Changing a nanobody against an HTH cro/C1-type domain-containing protein

A phenylalanine on a helix, between a tryptophan and a run of acidic residues, marked the site that a nanobody addressed on this HTH cro/C1-type domain-containing protein. All structures and binding effects described here came from computation, not experiment.

The target sequence: MAIKTERWDAAEFLNDEEDIRLYLEAAFEDGEPAIIRAALNDVARARGMTALAKETGLSREALYKALGENGNPTLDTLVKLTRALGVRLSIAA

The starting nanobody: QLQLVESGGGLVQAGGSMRLSCAASRNVDLPTMGWHRQAPGKQRELVAKILVDKITYADSVKGRFTISRDNTKNTVYLQMNSLKVEDTAVYYCAAFRLSDMRQYWGQGTQVTVSS

Folding the sequences together gives this model.
């Protein structure tokens, strides 16, 4: 009855932009801020922090802090990041 | 605590078929479930996965293997047809649990394909 667990590694399981969108959608549907932040962090790290910093106009340090364990990204950061990841925030009815 | 329970596996002749099943012990949110395999002396590799409703297959099994999922039971299946000796491996069920952000693994089931 050995149960194996390990930290989720998004790079191993998210192969394209559609995977990224579906993963983020599941996290946002869950709604817990810590889950959303962790999912965004996973995707950002898999995509490349340096590239995302350039595209968003944010420093790598700012991205690491915003998406880290105790981060609290601003709305501006969230909008810039999601757009750079190829998704848009919207309200579902 | 979440457990993944695999069933199926065993010995089969090349060209034969086999079906694997994997059930989660709890009805929890698992946005992705899938199958990996590890042959002796090789690294574990993805075979097939379902992320939400998107299916992905390794190139080596496309057209021969079919993954499916029963969300009402949190159960994933792998239908393996036209089996080859190269498919011999321990097959592991895998699932990602959203609430704790962790990947869970089953104990593995041996699939042996004889020529």
């Amino acid at each position: 009855m050995a149960i194996k667990t390990e930290r989720w590694d998004a790079a191993e399981f998210l192969n394209d932009e559609e995977d990224i969108r579906l993963y983020l959608e599941a996290a946002f549907e869950d709604g817990e801020p810590a889950i959303i932040r962790a999912a965004l962090n996973d995707v950002a790290r898999a995509r490349g922090m340096t590239a995302l910093a350039k595209e968003t106009g944010l420093s790598r340090e700012a991205l690491y802090k915003a998406l880290g364990e105790n981060g609290n990204p601003t709305l501006d950061t969230l909008v810039k990041l999601t757009r750079a990841l190829g998704v848009r925030l919207s309200i579902a009815a | 605590q979440l457990q993944l329970v695999e069933s199926g596996g065993g010995l089969v002749q090349a060209g034969g078929s086999m079906r694997l099943s994997c059930a989660a012990s709890r009805n929890v949110d698992l946005p992705t479930m899938g199958w990996h395999r590890q042959a002796p002396g090789k690294q574990r590799e993805l075979v097939a996965k379902i992320l939400v409703d998107k299916i992905t297959y390794a190139d080596s099994v496309k057209g021969r293997f079919t993954i499916s999922r029963d969300n009402t039971k949190n159960t994933v299946y792998l239908q393996m047809n036209s089996l080859k000796v190269e498919d011999t491996a321990v097959y592991y069920c895998a699932a990602f649990r959203l609430s704790d952000m962790r990947q869970y693994w089953g104990q593995g089931t041996q699939v042996t394909v004889s020529s």

Numbering ran sequentially along each chain, without an antibody scheme. At the outset, the binder's CDR2 faced target Asp16, Glu18 and Asp19, while CDR3 covered target Trp8, Tyr23 and Ile35 and continued alongside the target's N-terminal strand. Each step altered the parent sequence, meaning the best design so far. Changed residues always belonged to the binder, and the residues they touched to the target.

The first step combined Met101→Leu and Arg102→Asn in CDR3. Met101 had rested against Ile35 and Ala38, while Arg102 hydrogen-bonded to Thr5 and leaned on Glu6. The pair was predicted to be deleterious. No reliable pose emerged, so any cost of shortening these side chains remained a guess.

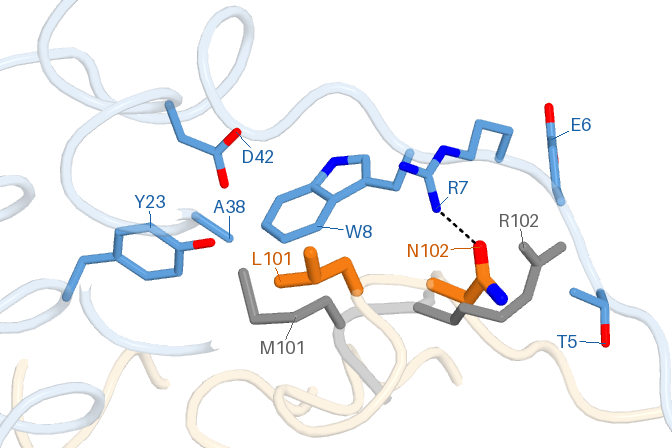
Met101→Leu and Arg102→Asn near target Thr5, Glu6 and Ala38, with old side chains gray, new ones orange and target residues blue. In every panel, a dashed line is a polar contact in that particular model; the text counts only contacts that most of the models share.

Next came Lys49→Phe and Tyr104→Asn. The CDR2 lysine had formed a salt bridge with Asp19 and a hydrogen bond to the Phe13 backbone, and the CDR3 tyrosine lay over Ile3 and Thr5. The calculation disfavored the variant and left its placement uncertain. Phenylalanine could supply neither polar interaction, though losing the tyrosine ring may also have mattered.

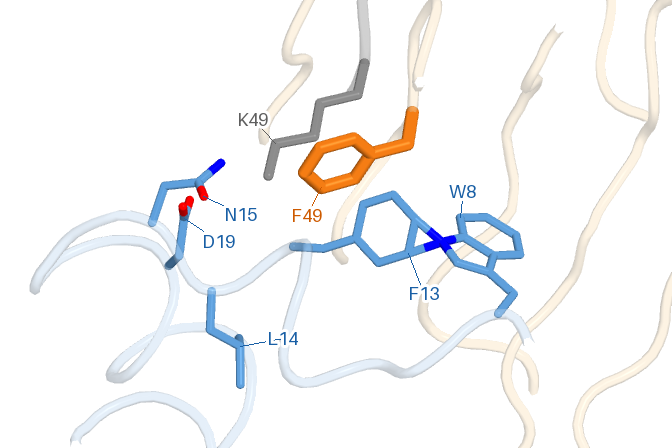
Lys49→Phe beside target Phe13, Asn15 and Asp19.

Pro31→Leu replaced a CDR1 residue that only grazed Ala26. This was predicted to be beneficial and entered the parent sequence. Leu31 settled against Tyr23 and Ala26, probably because it could reach nonpolar helix surface that proline could not. Elsewhere, binder Thr32 and Leu51 gained contact with Phe13, and binder Leu98 exchanged Asp30 for Ala26.

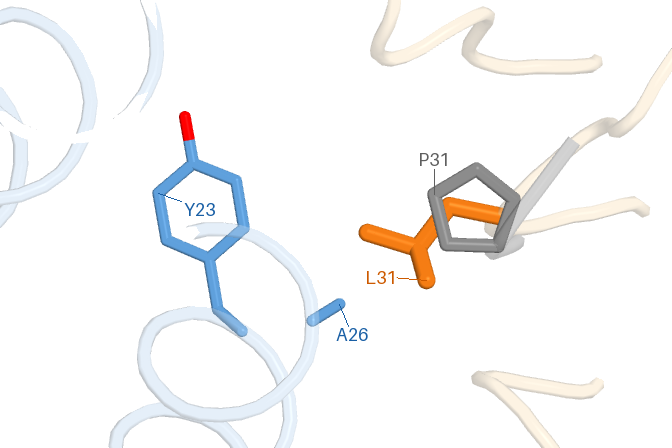
Pro31→Leu with target Tyr23 and Ala26.

Thr32→Leu, Leu51→Lys and Leu98→Lys involved all three CDRs. Thr32 had touched Phe13, Leu51 had met Phe13, Asp19 and Leu22, and Leu98 had spanned Ala26 and Ile35. The calculation strongly disfavored the combination, giving no dependable model of the complex. Placing two charges against largely hydrophobic surface was a plausible cause.

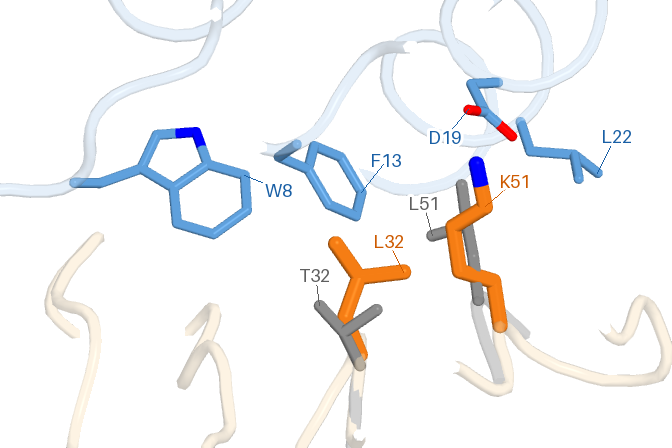
Leu51→Lys and Thr32→Leu, overlaid on the parent's pose, near target Trp8, Phe13, Asp19 and Leu22.

Lys49→Asn and Lys54→Gln exchanged two CDR2 lysines for amides. Lys49 had engaged Asp19, Asn15 and the Phe13 backbone, while Lys54 paired with Asp16 and Asp19 and lay along Glu18 and Leu22. The predicted effect was highly deleterious, and the pose was unresolved. Neutral amides presumably could not replace the salt bridges to this acidic patch.

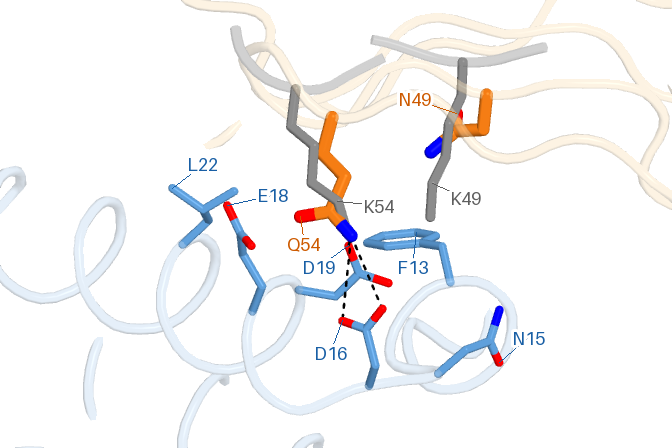
Lys49→Asn and Lys54→Gln facing target Asn15, Asp16, Glu18 and Asp19.

The following step made Thr32→Tyr, Leu51→Trp and Leu98→Ser, at positions that together contacted Phe13, Asp19, Leu22, Ala26 and Ile35. The calculation heavily disfavored it and could not place the binder with confidence. Tryptophan might have crowded the helix, or serine left Ile35 uncovered, but no single change could be blamed.

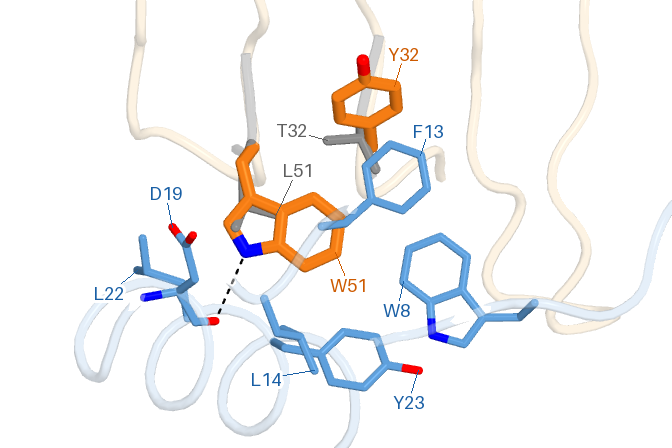
Leu51→Trp and Thr32→Tyr among target Trp8, Phe13, Leu22 and Tyr23.

Leu31→Pro, Thr32→Tyr and Arg102→Pro came together. Leu31 had lain on Tyr23 and Ala26, and Thr32 on Phe13, whereas Arg102 now only brushed Thr5 and Glu6. These changes were predicted to be deleterious. In a shifted pose, Pro31 had no stable partner, Tyr32 scarcely reached Phe13, and Pro102 met Arg7. Binder Gln103 gained a backbone hydrogen bond with Trp8, but binder Met101 left Ile35 and Ala38. The lost hydrophobic contacts probably outweighed the gains.

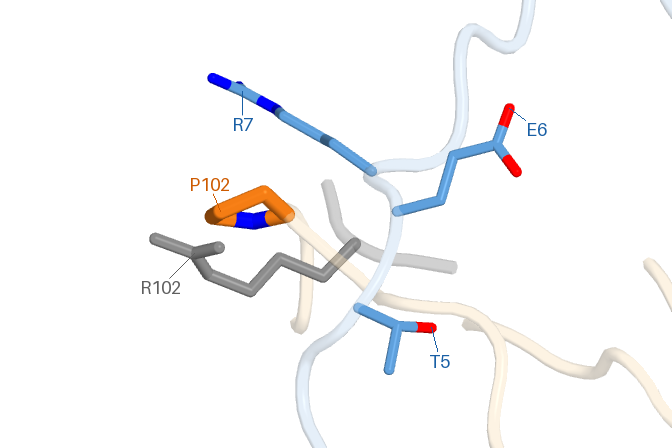
Arg102→Pro alongside target Thr5, Glu6 and Arg7.

Leu98→His and Ser99→Thr altered CDR3 neighbors, the leucine seated on Ala26 and Ile35 and the serine just reaching Ile35. They were strongly disfavored by the calculation. His98 kept Ala26 but lost Ile35, and Thr99 merely skimmed Asp30 and Ile35. Farther away, binder Thr32 and Leu51 came off Phe13. A flat, polar ring seemed a poor substitute for leucine here, although the threonine may have contributed.

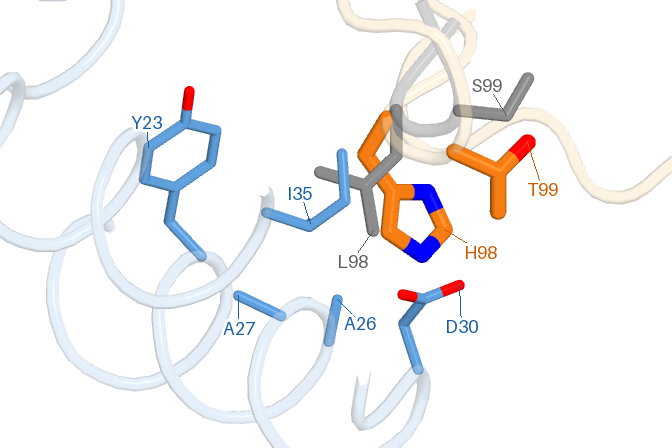
Leu98→His and Ser99→Thr near target Ala26, Asp30 and Ile35.

Leu31→Trp alone enlarged the side chain lying against Tyr23 and Ala26. A large deleterious effect was predicted, without a trustworthy pose. Since leucine had also outperformed proline, the position appeared to suit a medium-sized aliphatic group, with an indole perhaps too bulky.

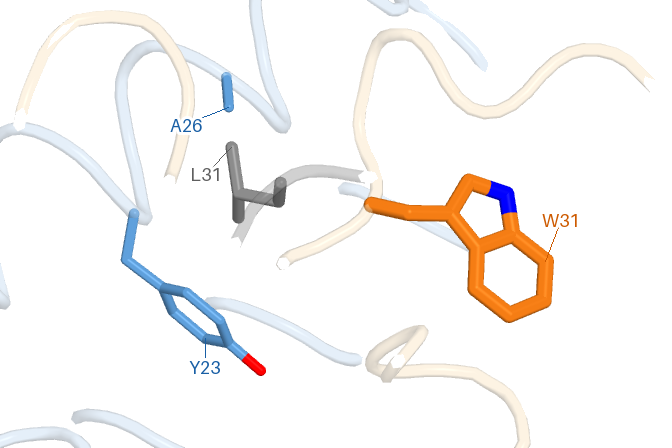
Leu31→Trp with target Tyr23 and Ala26.

Phe96→Ile, Leu98→Val and Arg102→Phe all fell within CDR3. Phe96 had sat against Trp8 and Tyr23, Leu98 against Ala26 and Ile35, and Arg102 loosely beside Thr5 and Glu6. The set was predicted to be highly deleterious, and its binding geometry was unclear. The two smaller, beta-branched residues may have fallen short of the hydrophobic surface.

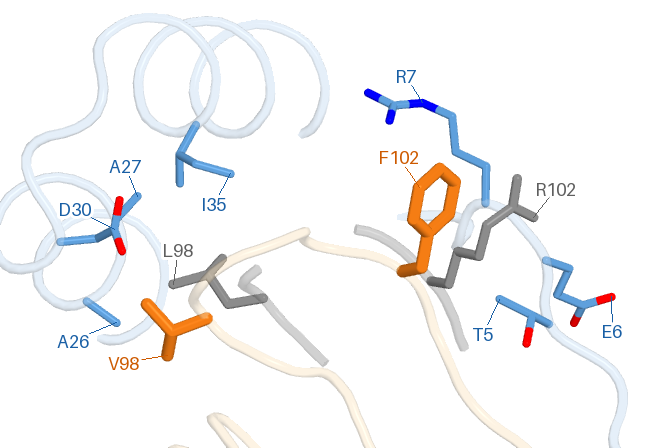
Leu98→Val and Arg102→Phe near target Thr5, Glu6, Ala26 and Ile35.

Another step joined Leu31→Gly, Lys54→Ser and Leu98→Ile. The leucines had covered Tyr23, Ala26 and Ile35 between them, and the lysine had bridged Asp16 and Asp19. This variant was sharply disfavored by the calculation and yielded no convincing complex. It likely sacrificed both nonpolar contact and charge pairing, obscuring any effect of the isoleucine.

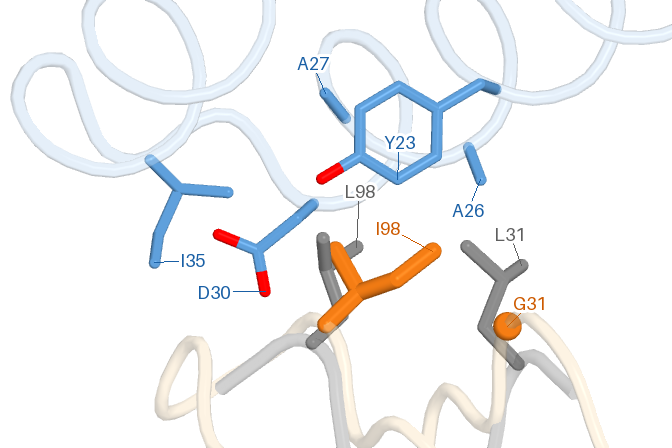
Leu98→Ile and Leu31→Gly beside target Tyr23, Ala26 and Ile35.

Leu51→Gly removed the CDR2 side chain that met Phe13, Asp19 and Leu22. On its own, this was predicted to be strongly deleterious, and no pose could be trusted. Glycine probably left a gap against the target, and may also have loosened the loop.

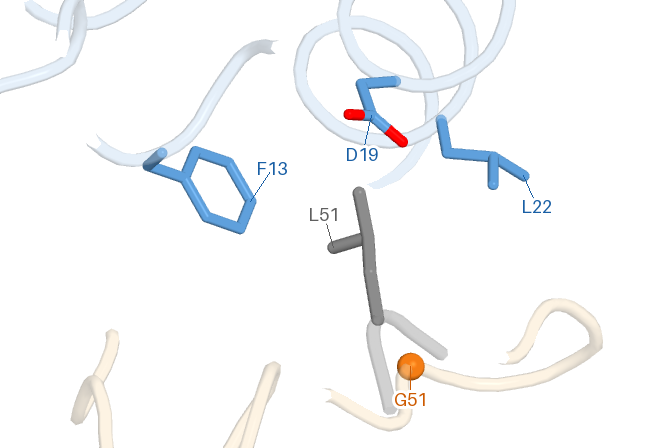
Leu51→Gly, overlaid on the parent's pose, with target Phe13, Asp19 and Leu22.

Leu51→Val and Tyr104→Val changed that same leucine along with the tyrosine resting on Thr5. The calculation disfavored the pair by a wide margin and left the complex poorly defined. Valine might have lacked the reach of leucine, but its effect could not be separated from the loss of the ring.

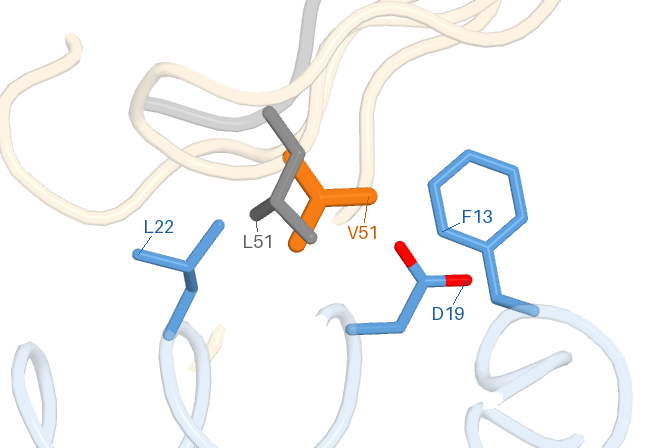
Leu51→Val facing target Phe13, Asp19 and Leu22.

Thr32→Tyr was then paired with Lys54→Arg. The threonine had touched Phe13, and the lysine had formed salt bridges with Asp16 and Asp19 while lying along Glu18 and Leu22. Favored by the calculation, both changes entered the parent sequence. Tyr32 contacted Trp8 as well as Phe13, and Arg54 kept all the lysine's partners. Binder His36 gained Phe13 and binder Met101 made a backbone hydrogen bond with Trp8, although binder Leu51 came off Phe13 and Leu22. Broader aromatic contact with the charge preserved was a plausible explanation. However, Tyr32 had also appeared in two disfavored combinations, so any benefit from it was not established alone.

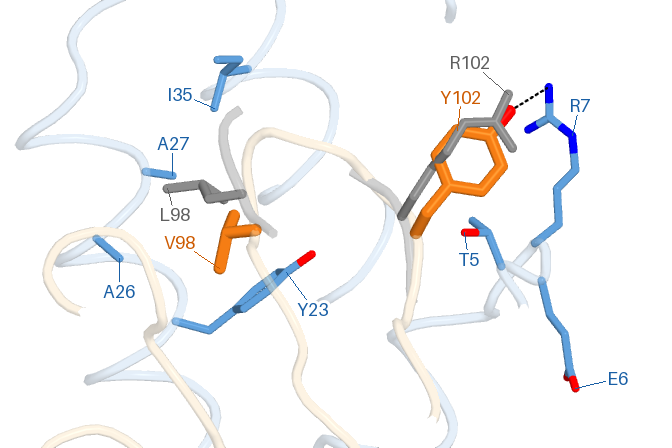
Leu98→Val and Arg102→Tyr near target Thr5, Glu6, Ala26 and Ile35.

Just before that pair, on the earlier parent sequence, a step had combined Leu98→Val, Ser99→Phe and Arg102→Tyr. Leu98 had covered Ala26 and Ile35, with Ser99 grazing Ile35 and Arg102 grazing Thr5 and Glu6. It was predicted to be highly deleterious, with no reliable pose. Valine may have been too short, or the added rings too bulky.

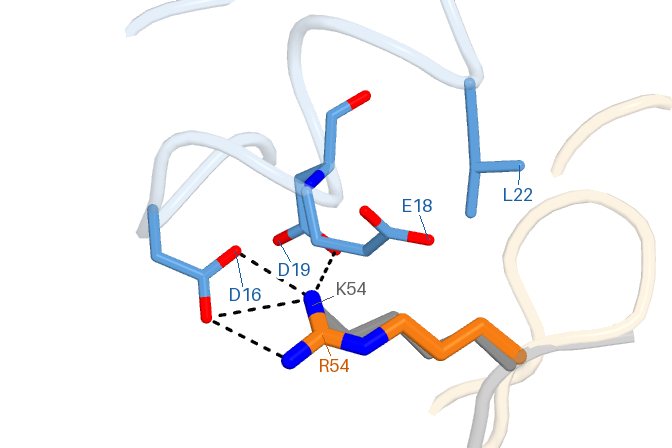
Lys54→Arg with target Asp16, Glu18, Asp19 and Leu22.

On the parent sequence carrying Tyr32 and Arg54 came Tyr32→Trp, Ala94→Val and Met101→Lys. Tyr32 had met Trp8 and Phe13, Ala94 had just reached Phe13, and Met101 had lain on Arg7, Ile35 and Ala38 while bonding to the Trp8 backbone. The calculation strongly disfavored this variant and did not settle on a pose. A charge beside Ile35 or crowding around Phe13 could have been responsible.

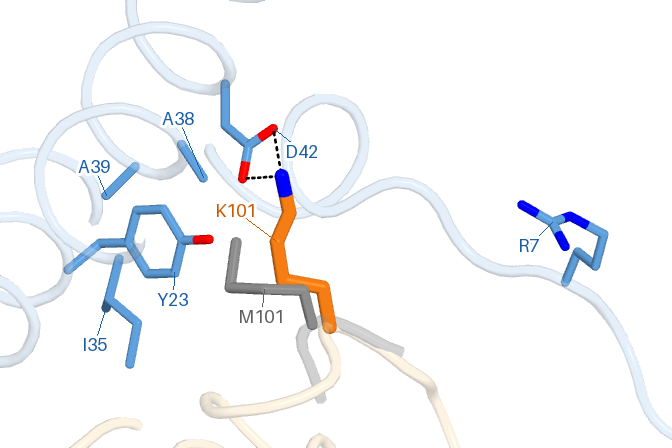
Met101→Lys near target Arg7, Ile35, Ala38 and Asp42.

Leu30→Phe, Asp100→Val and Gln103→Leu were made together. Neither Leu30 nor Asp100 had a consistent target partner. Gln103, in CDR3, had touched Glu6, Arg7, Trp8 and Phe13, with hydrogen bonds to Thr5, Glu6 and Asp9. The combination was predicted to be beneficial and was kept. Leu103 retained the backbone pairing with Glu6 and lay against Glu6, Trp8 and Phe13, while Phe30 and Val100 remained without steady contacts. Binder Trp105 again leaned on Glu6, and binder Met101 lost its bond to Trp8. Leucine may have suited the aromatic surroundings, though the contacts did not clearly explain the gain.

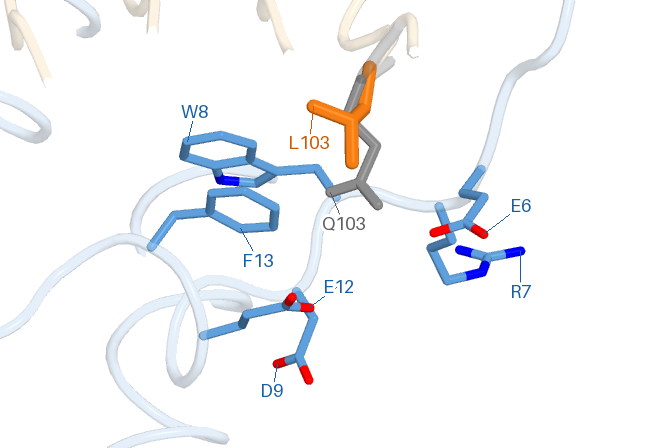
Gln103→Leu among target Glu6, Trp8 and Phe13.

The best design carried Leu30→Phe, Pro31→Leu, Thr32→Tyr, Lys54→Arg, Asp100→Val and Gln103→Leu. The calculation favored it greatly over the start and modelled its interface with confidence.

Its sequence: QLQLVESGGGLVQAGGSMRLSCAASRNVDFLYMGWHRQAPGKQRELVAKILVDRITYADSVKGRFTISRDNTKNTVYLQMNSLKVEDTAVYYCAAFRLSVMRLYWGQGTQVTVSS

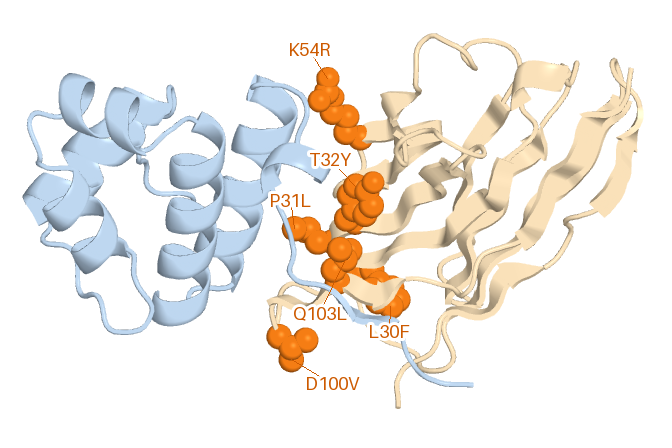
The final complex, with the target pale blue, the binder pale orange and the side chains that differ from the start as orange spheres.

Overall, the predictions favored nonpolar cover for target Trp8, Phe13 and Tyr23, supplied by binder Tyr32, Phe96, Leu103 and Leu31, with binder Leu98 and Met101 extending it to target Ala26, Ile35 and Ala38. They also favored positive side chains at binder positions 49 and 54, facing target Asp16 and Asp19, while the backbone at binder positions 103 and 105 paired with the target's strand. Single changes supported leucine at 31 and 51, and the other preferences rested on combinations. The calculation argued against tryptophan at 31, glycine at 51, and combinations that neutralized the CDR2 charges, replaced Leu98 or put lysine against hydrophobic surface.